Student: Which surface of the target does this antibody Fv cover? The target is DNA topoisomerase I from Pseudomonadota, possibly just one domain of it.

Target: MEKPKDTGVQCPQCKKGNLVERKSRYGKLFYSCSTYPDCNYATWNPPVAEECPNCHWPVLTIKTTKRRGVEKVCPQKECGWKEQIELPAPQE

Starting design: VH: QVELVQSGAEVKKPGESLKISCKGSGYNFANSRTGWVRQAPGKGLEWMGEINVRNSKTEYSPSFQGQVTISADKSISTAYLQWSSLKASDTAMYYCARINTKRLDFDYWGQGTLVTVSS VL: DIALTQPASVSGSPGQSITISCTGTSSLDITNLDISWYQQHPGKAPKLMIYEVEDRASGVSNRFSGSKSGNTASLTISGLQAEDEADYYCSSFLMNPSIWVFGGGTKLTVL

The two are predicted to dock like this:
């Protein structure tokens, strides 16, 4: 039985559990509520306990891609707020 | 060139068993994942389940759990979809497809196997 | 209800651009999920067109593009041609539950 790694970030949906790091059957990490299945909140990107400055959602995520580098991104559907943290490596 | 070739069309009666096949070539089949997708006549695509060929671990859609068996024989690079007792509602086109686990897509598809179940 | 919703049909004339939408239901948030798109001509197997929301599969015309805004992904076909007439499906892999979902499909008619 693999022990989930607790991020220490409170679940923004239920506000009762914390977000824990889990591994999908394909080996990709995701972050889901410790109270699953009572709360089904999940996200692919690592959460941080930082309020979105635009919509005030209590959790931002860190999105890393080759094309855009490292971004802090609000996960809310209607918000769209993001901030560049680290530029992408030059493409060869 | 990656290719998935499925067994031929089947005409069956309710209650009969059936095992259809999907042979992969042009890639490392033994370390791959093969999915099965159903398409009822005139309907859309439905994921039925998949097999991790390397360790034979299966995953099933809740809609198909207990209704079919997915298996593979890595020595002949072949995945299987199997029914112990067919129903008329099993009449459909069945596709196998390779799952790309990094991109999260179905990147190569078999040609399909039409299964017709009627009295 | 966990589903991806697509319009049943879309039509356009040769040379026009059309867009096919793929929206998660209230129980399915695709904002942070990858989306792939498949083309299926009558009697043929599906063919992967777009993966990771916006990336074209090998050999796919640059007339096909993908995007996503909030809970809606879109497939856009520019310079519409007769051979584009087909059914189009979106798909995503979910975390909770860990399943694949296909959209209901969209029949594209070229007039």
């Amino acid at each position: 039985m693999e022990k989930p790694k607790d991020t220490g970030v409170q679940c923004p949906q239920c506000k009762k559990g914390n977000l824990v790091e889990r591994k999908s059957r394909y080996g990709k990490l995701f972050y889901s509520c410790s109270t699953y299945p009572d709360c089904n909140y999940a996200t692919w990107n690592p959460p941080v306990a930082e309020e979105c400055p635009n919509c005030h959602w209590p959790v931002l995520t860190i999105k890393t891609t080759k094309r855009r580098g490292v971004e802090k991104v609000c996960p809310q559907k209607e918000c769209g707020w993001k901030e560049q943290i680290e530029l992408p490596a030059p493409q060869e | 060139q990656v290719e998935l070739v499925q067994s031929g069309a089947e005409v069956k009666k309710p209650g009969e068993s059936l095992k259809i096949s999907c042979k992969g070539s042009g890639y490392n089949f033994a370390n791959s994942r093969t999915g099965w997708v159903r398409q009822a006549p005139g309907k859309g695509l439905e994921w039925m389940g998949e097999i991790n060929v390397r360790n034979s671990k299966t995953e099933y859609s809740p809609s198909f759990q207990g209704q079919v068996t997915i298996s593979a024989d890595k020595s002949i690079s072949t995945a299987y979809l199997q029914w112990s007792s067919l129903k008329a509602s099993d009449t459909a086109m069945y596709y196998c497809a390779r799952i790309n686990t990094k991109r999260l897509d179905f990147d190569y598809w078999g040609q399909g196997t039409l299964v017709t179940v009627s009295s | 209800d966990i589903a991806l919703t697509q319009p049943a049909s879309v039509s356009g004339s040769p040379g026009q651009s059309i867009t096919i939408s793929c929206t998660g239901t209230s129980s399915l948030d695709i904002t942070n999920l990858d989306i792939s798109w498949y083309q299926q001509h009558p009697g043929k197997a599906p063919k992967l067109m777009i993966y990771e929301v916006e990336d074209r599969a090998s050999g796919v015309s640059n007339r096909f593009s993908g995007s996503k805004s909030g809970n809606t992904a879109s497939l856009t076909i520019s310079g519409l041609q007769a051979e584009d007439e087909a059914d189009y499906y979106c798909s995503s892999f979910l975390m909770n539950p860990s399943i694949w979902v296909f959209g209901g499909g969209t029949k594209l008619t070229v007039l």

Tutor: It covers a patch of strands and loops where aromatic Y26, F30, Y36 and W44 lie among positively charged residues such as R25, K28 and K77. All the structures and binding effects we discuss are computed predictions, not measurements. Binder residues carry a VH or VL label, and the rest belong to the target. Numbering runs sequentially along each chain, not by an antibody scheme.

Student: Call the best design so far the parent. What does VL D29Q + VL E54M do?

Tutor: Predicted binding is essentially unchanged, so the start remains the parent. VL D29 in CDR-L1 only grazes K77, and glutamine finds no steady contact. In CDR-L2, VL E54 forms a salt bridge with R67, which neutral methionine merely brushes. That bridge seems to contribute little.

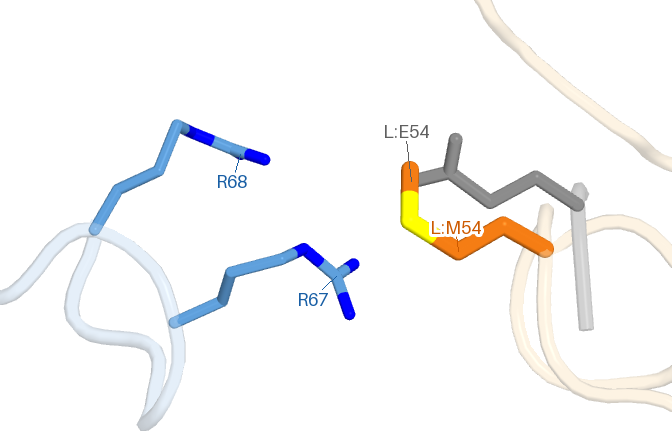
VL E54M is shown near R67 and R68, with the old side chain gray, the new one orange and target residues blue. Each close-up shows one of several predicted models, with close polar atoms joined by dashes; the discussion ignores those that don't recur across predictions.

Student: How about VH R33F + VL N32K?

Tutor: It ranks about level, and the parent stays. VH R33 in CDR-H1 rests against Y26 and hydrogen-bonds to the R25 backbone, but brings its positive charge close to that arginine. Phenylalanine keeps the Y26 contact while shedding both bond and repulsion, which may offset each other. Lysine at VL 32 lies against Y41 and T43, where asparagine makes only glancing contacts.

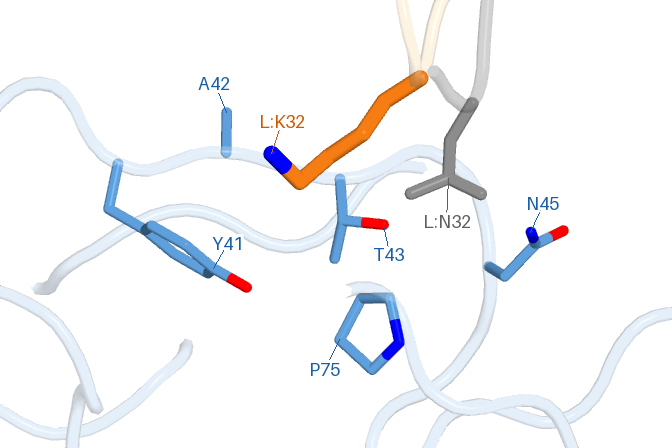
VL N32K appears with target Y41, A42, T43, N45 and P75.

Student: And VH E50I + VL M95S?

Tutor: That pair is predicted to weaken binding greatly and is dropped. In the parent, VH E50 in CDR-H2 forms a salt bridge with R25 and a hydrogen bond with Y26, while VL M95 in CDR-L3 nestles among F30, A42, T43 and W44. Isoleucine cannot make those polar bonds, and serine is small for that largely hydrophobic patch. Either loss could matter, but the variant cannot be placed reliably on the target, so its contacts are unknown.

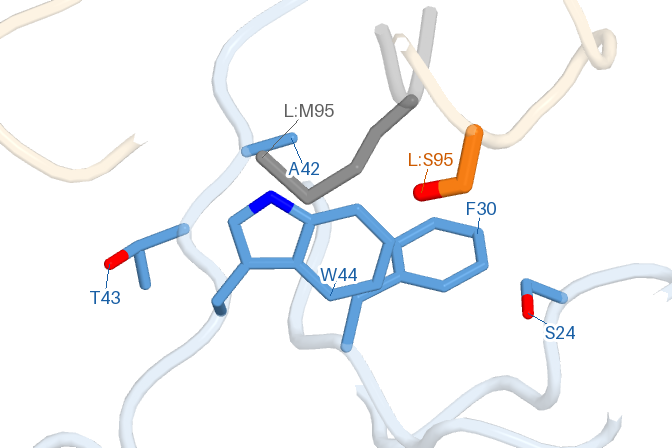
VL M95S is laid onto the parent's pose beside target S24, F30, A42, T43 and W44.

Student: What happens with VL E54W + VL N96W?

Tutor: The ranking hardly moves, and neither is kept. Tryptophan at VL 54 trades the salt bridge for packing against R67 and R68. At VL 96 in CDR-L3, it leans on Y36 as asparagine does, so the extra bulk brings no evident gain.

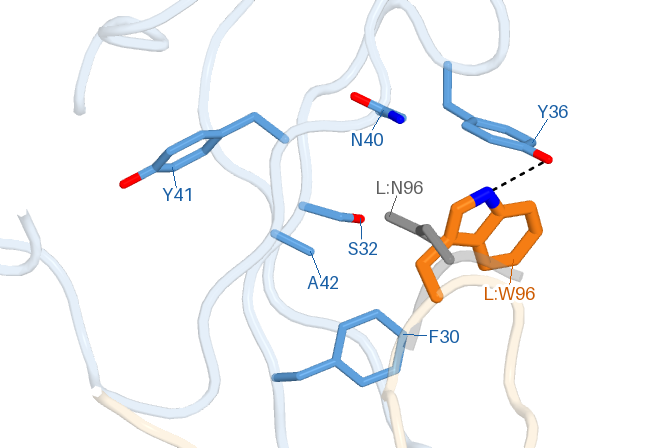
VL N96W is drawn with target residues including F30, Y36 and N40.

Student: What does VL S98Q do?

Tutor: It is predicted to strengthen binding, and this variant becomes the parent. VL S98 in CDR-L3 hydrogen-bonds to R25 through its own backbone. Glutamine preserves that bond, adds one to the R25 backbone and packs against S24. Its longer polar side chain probably reaches what serine cannot, and as the only mutation it earns the credit.

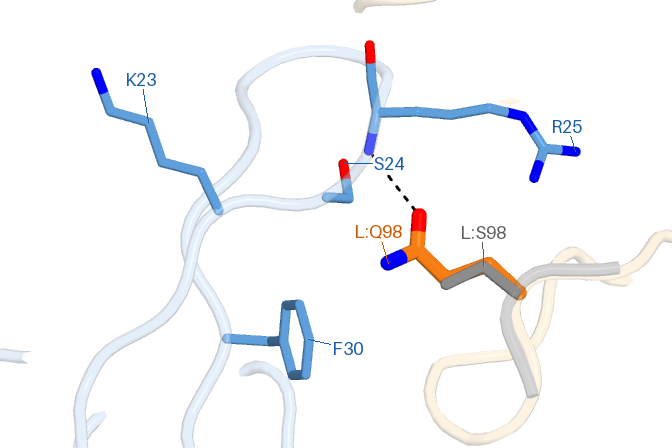
VL S98Q is shown beside target K23, S24, R25 and F30.

Student: How does VL D34L + VL V53D fare?

Tutor: It ranks better, so both are carried forward. VL D34 in CDR-L1, salt-bridged to K28 at the start, scarcely reaches it in this parent. Leucine instead settles against W44, a plausible match of nonpolar side chain and aromatic ring. In CDR-L2, VL V53 has no steady contact, and aspartate just skims K63. Meanwhile VL N32 gains packing with T43 and VL L33 loses it with W44. Leucine is the tempting explanation, but neither mutation is tested alone.

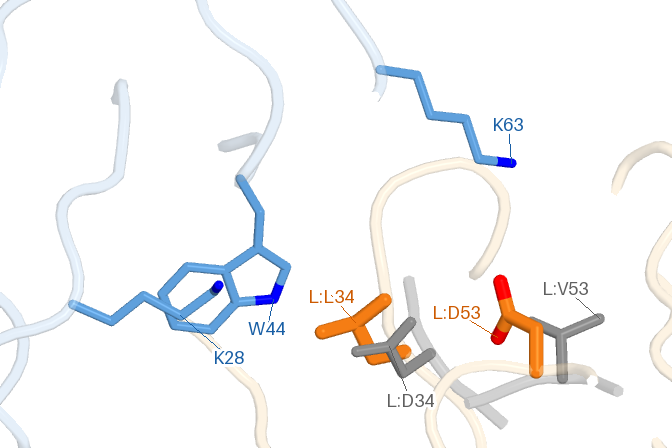
VL D34L + VL V53D appears with target K28, W44 and K63.

Student: What about VH R33F + VL M95R?

Tutor: Predicted binding is reduced, and the parent stands. Phenylalanine at VH 33 again keeps only Y26. Arginine at VL 95 retains methionine's partners and even hydrogen-bonds to the A42 backbone, so contacts alone do not explain the drop. Since VH R33F is tolerated in another pairing, I suspect the cost of burying a charge beside F30 and W44.

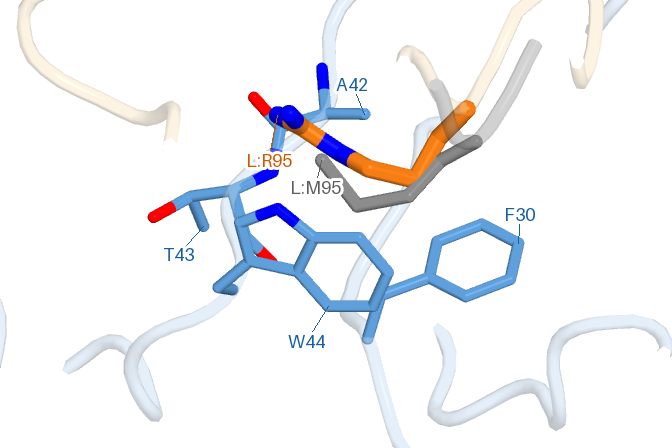
VL M95R is drawn among target F30, A42, T43 and W44.

Student: And VL M95Y + VL N96I?

Tutor: These are expected to hurt, so neither stays. Tyrosine at VL 95 touches K28, F30 and W44 but gives up A42 and T43. Isoleucine at VL 96 meets F30, Y36 and A42, losing the hydrogen bond asparagine makes to the N40 backbone in this parent. The VH K102 backbone gains a bond to K28, but VH L104 and VL L34 come off W44, and VL N32 off T43. The rigid ring may fit less well than flexible methionine, though either mutation could be responsible.

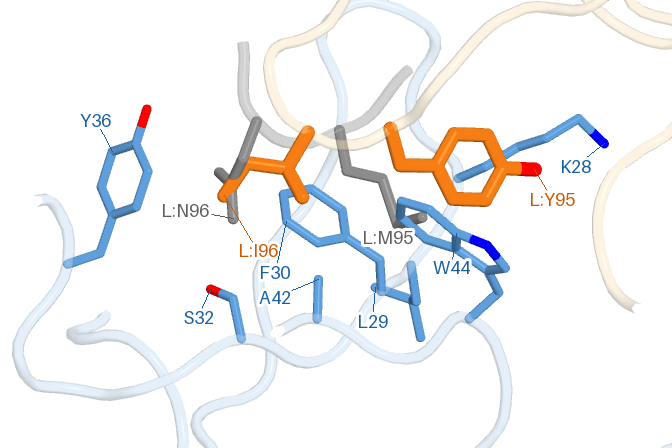
VL M95Y + VL N96I is shown with target residues including K28, F30, Y36, A42 and W44.

Student: Where does VH R33L + VL M95D rank?

Tutor: Far worse, and it is set aside. Leucine at VH 33 keeps Y26 and loses the R25 interactions, much as phenylalanine does. Aspartate at VL 95 stays against F30, A42 and W44 but leaves T43. VL L34 loses W44 and VL N96 its N40 bond, while VH K102 gains K28 and VL T31 gains P75. Stripping water from a short carboxylate in a hydrophobic patch is costly, making VL M95D the likelier cause.

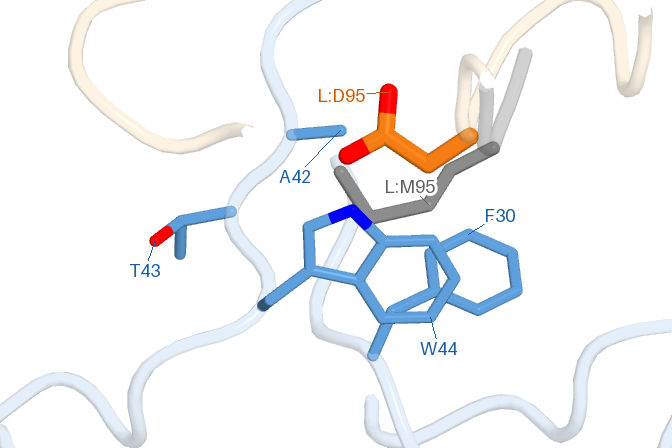
VL M95D appears among target F30, A42, T43 and W44.

Student: What comes of VH E50Y + VL D29N?

Tutor: Predicted binding falls sharply, leaving the parent in place. There is no trustworthy model of this complex, so we can reason only from the old contacts. VL D29 rests against K77 in this parent, and VH E50 holds R25 and Y26. Tyrosine is bulky and cannot form the salt bridge. Both variants replacing VH E50 fare badly, whereas VL D29Q is tolerated, which points toward the glutamate without isolating it.

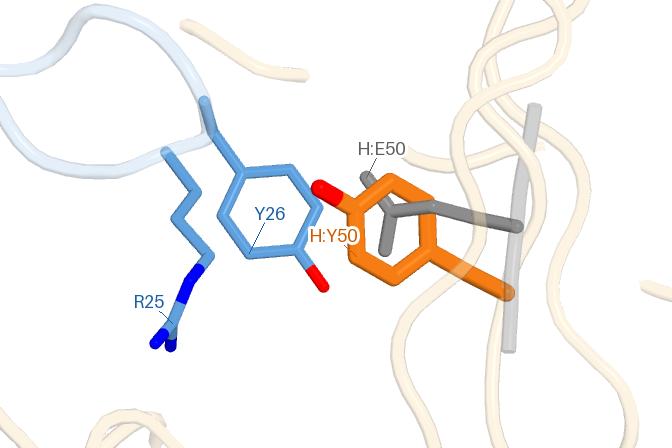
VH E50Y is shown with target R25 and Y26.

Student: How about VH R33F + VL L33E?

Tutor: Predicted binding is improved, and this is the new parent. Phenylalanine keeps Y26, giving up the backbone bond and like-charge encounter with R25. In CDR-L1, glutamate at VL 33 only brushes W44, as leucine does. Elsewhere, VL D53 gains a salt bridge with K77, VL S69 a hydrogen bond with E78, and VH K102 a backbone bond with K28. VL D29 leaves K77, and VL E54 loses a bridge it has to R68 in the outgoing parent. A more negative binder may suit this basic surface, but VH R33F brings no gain in its other pairings, so the credit belongs to the pair.

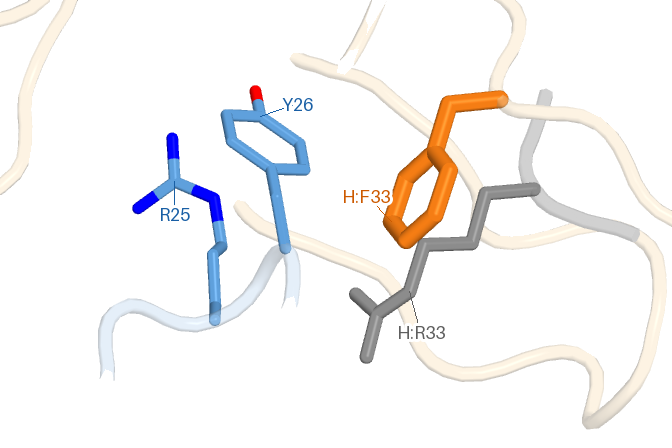
VH R33F is drawn beside target R25 and Y26.

Student: What does VL T31M + VL P97I change?

Tutor: It is expected neither to help nor to hurt, and is not adopted. In CDR-L1, VL 31 goes from grazing P75 and Q76 to grazing Y41 and Q76. In CDR-L3, VL 97 hardly reaches Y36 with either side chain. Both positions appear peripheral.

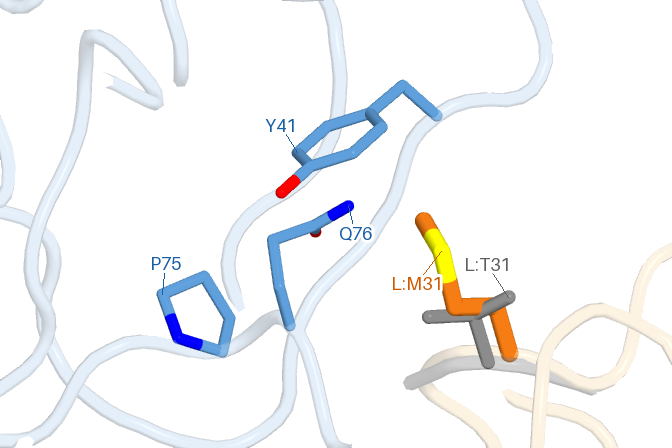
VL T31M appears near target Y41, P75 and Q76.

Student: And VL N32H + VL P97L?

Tutor: This ranks alongside the parent, which stays. VL N32 now hydrogen-bonds to Y41 and the A42 backbone and touches T43. Histidine exchanges these for packing against Y41 and P75, perhaps an even trade. Leucine at VL 97, like proline, only skims Y36.

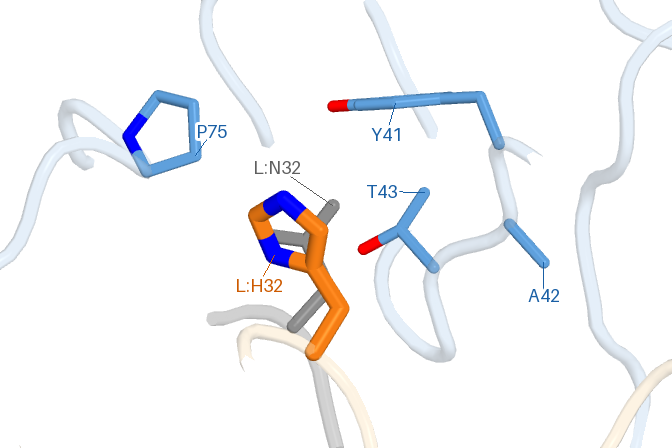
VL N32H is shown with target Y41, A42, T43 and P75.

Student: What happens with VH E59Q + VL F93N?

Tutor: Predicted binding holds about steady, so the parent is retained. VH 59 in CDR-H2 lies against R25 with or without its charge. VL F93 in CDR-L3 contacts R25, Y26 and W44, which the smaller asparagine scarcely reaches, and VL Q98 loses its bond to the R25 backbone. New packing may compensate: VH E50 with R25, VL N96 with N40 and VL Q98 with F30.

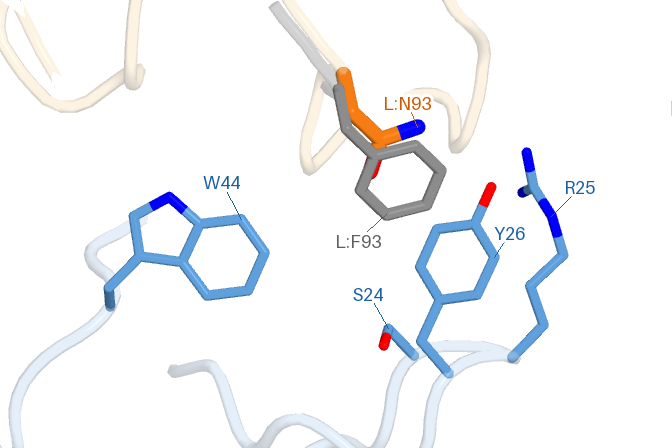
VL F93N is drawn with target S24, R25, Y26 and W44.

Student: How does VL N96L + VL W100Y compare?

Tutor: It ranks about the same and is not kept. Leucine at VL 96 retains Y36 and adds F30, while VH E50 gains packing with R25. At VL 100 in CDR-L3, tyrosine both contacts and hydrogen-bonds to Y26 as tryptophan does, suggesting that either polar aromatic can serve.

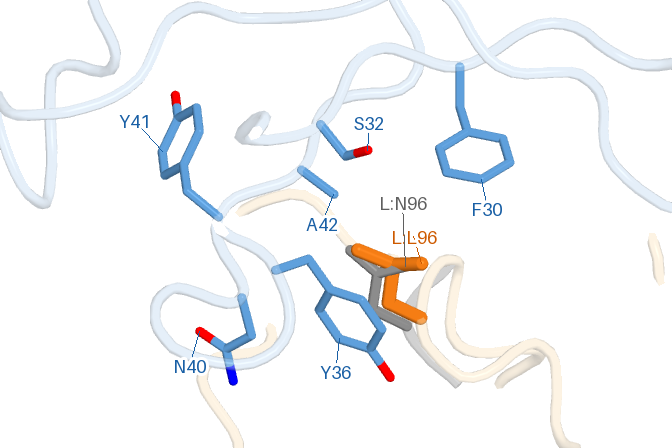
VL N96L appears with target residues including F30, Y36 and N40.

Student: Which design ranks best overall?

Tutor: The one carrying VH R33F + VL L33E + VL D34L + VL V53D + VL S98Q. It ranks far better than the start, and its interface is predicted with confidence.

Final design: VH: QVELVQSGAEVKKPGESLKISCKGSGYNFANSFTGWVRQAPGKGLEWMGEINVRNSKTEYSPSFQGQVTISADKSISTAYLQWSSLKASDTAMYYCARINTKRLDFDYWGQGTLVTVSS VL: DIALTQPASVSGSPGQSITISCTGTSSLDITNELISWYQQHPGKAPKLMIYEDEDRASGVSNRFSGSKSGNTASLTISGLQAEDEADYYCSSFLMNPQIWVFGGGTKLTVL

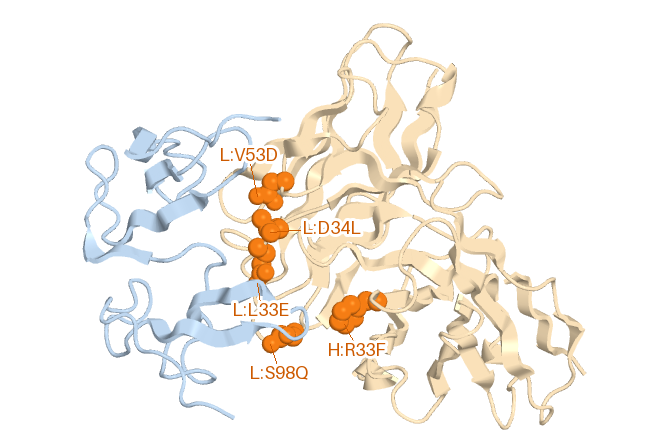
The whole final complex shows the target in pale blue, the binder in pale orange and side chains that differ from the start as orange spheres.

Student: So what does this target want from a binder?

Tutor: The predictions favor a grip on two neighbouring patches. At R25 and Y26, they favor glutamate at VH 50, glutamine at VL 98 to reach the target backbone, and a hydrogen-bonding aromatic at VL 100, with VH F33, VH I99, VH T101 and VH L104 around the Y26 ring. At F30, A42, T43 and W44, they favor flexible, nonpolar methionine at VL 95.

Leucine at VL 34 against W44 and aspartate at VL 53 near K77 are favored as a pair, as are phenylalanine at VH 33 and glutamate at VL 33. VL 31, VL 32, VL 54 and VL 97 look permissive. Although the evidence comes from paired mutations, the predictions argue against replacing VH E50, or putting a charged, small polar or bulky aromatic side chain at VL 95.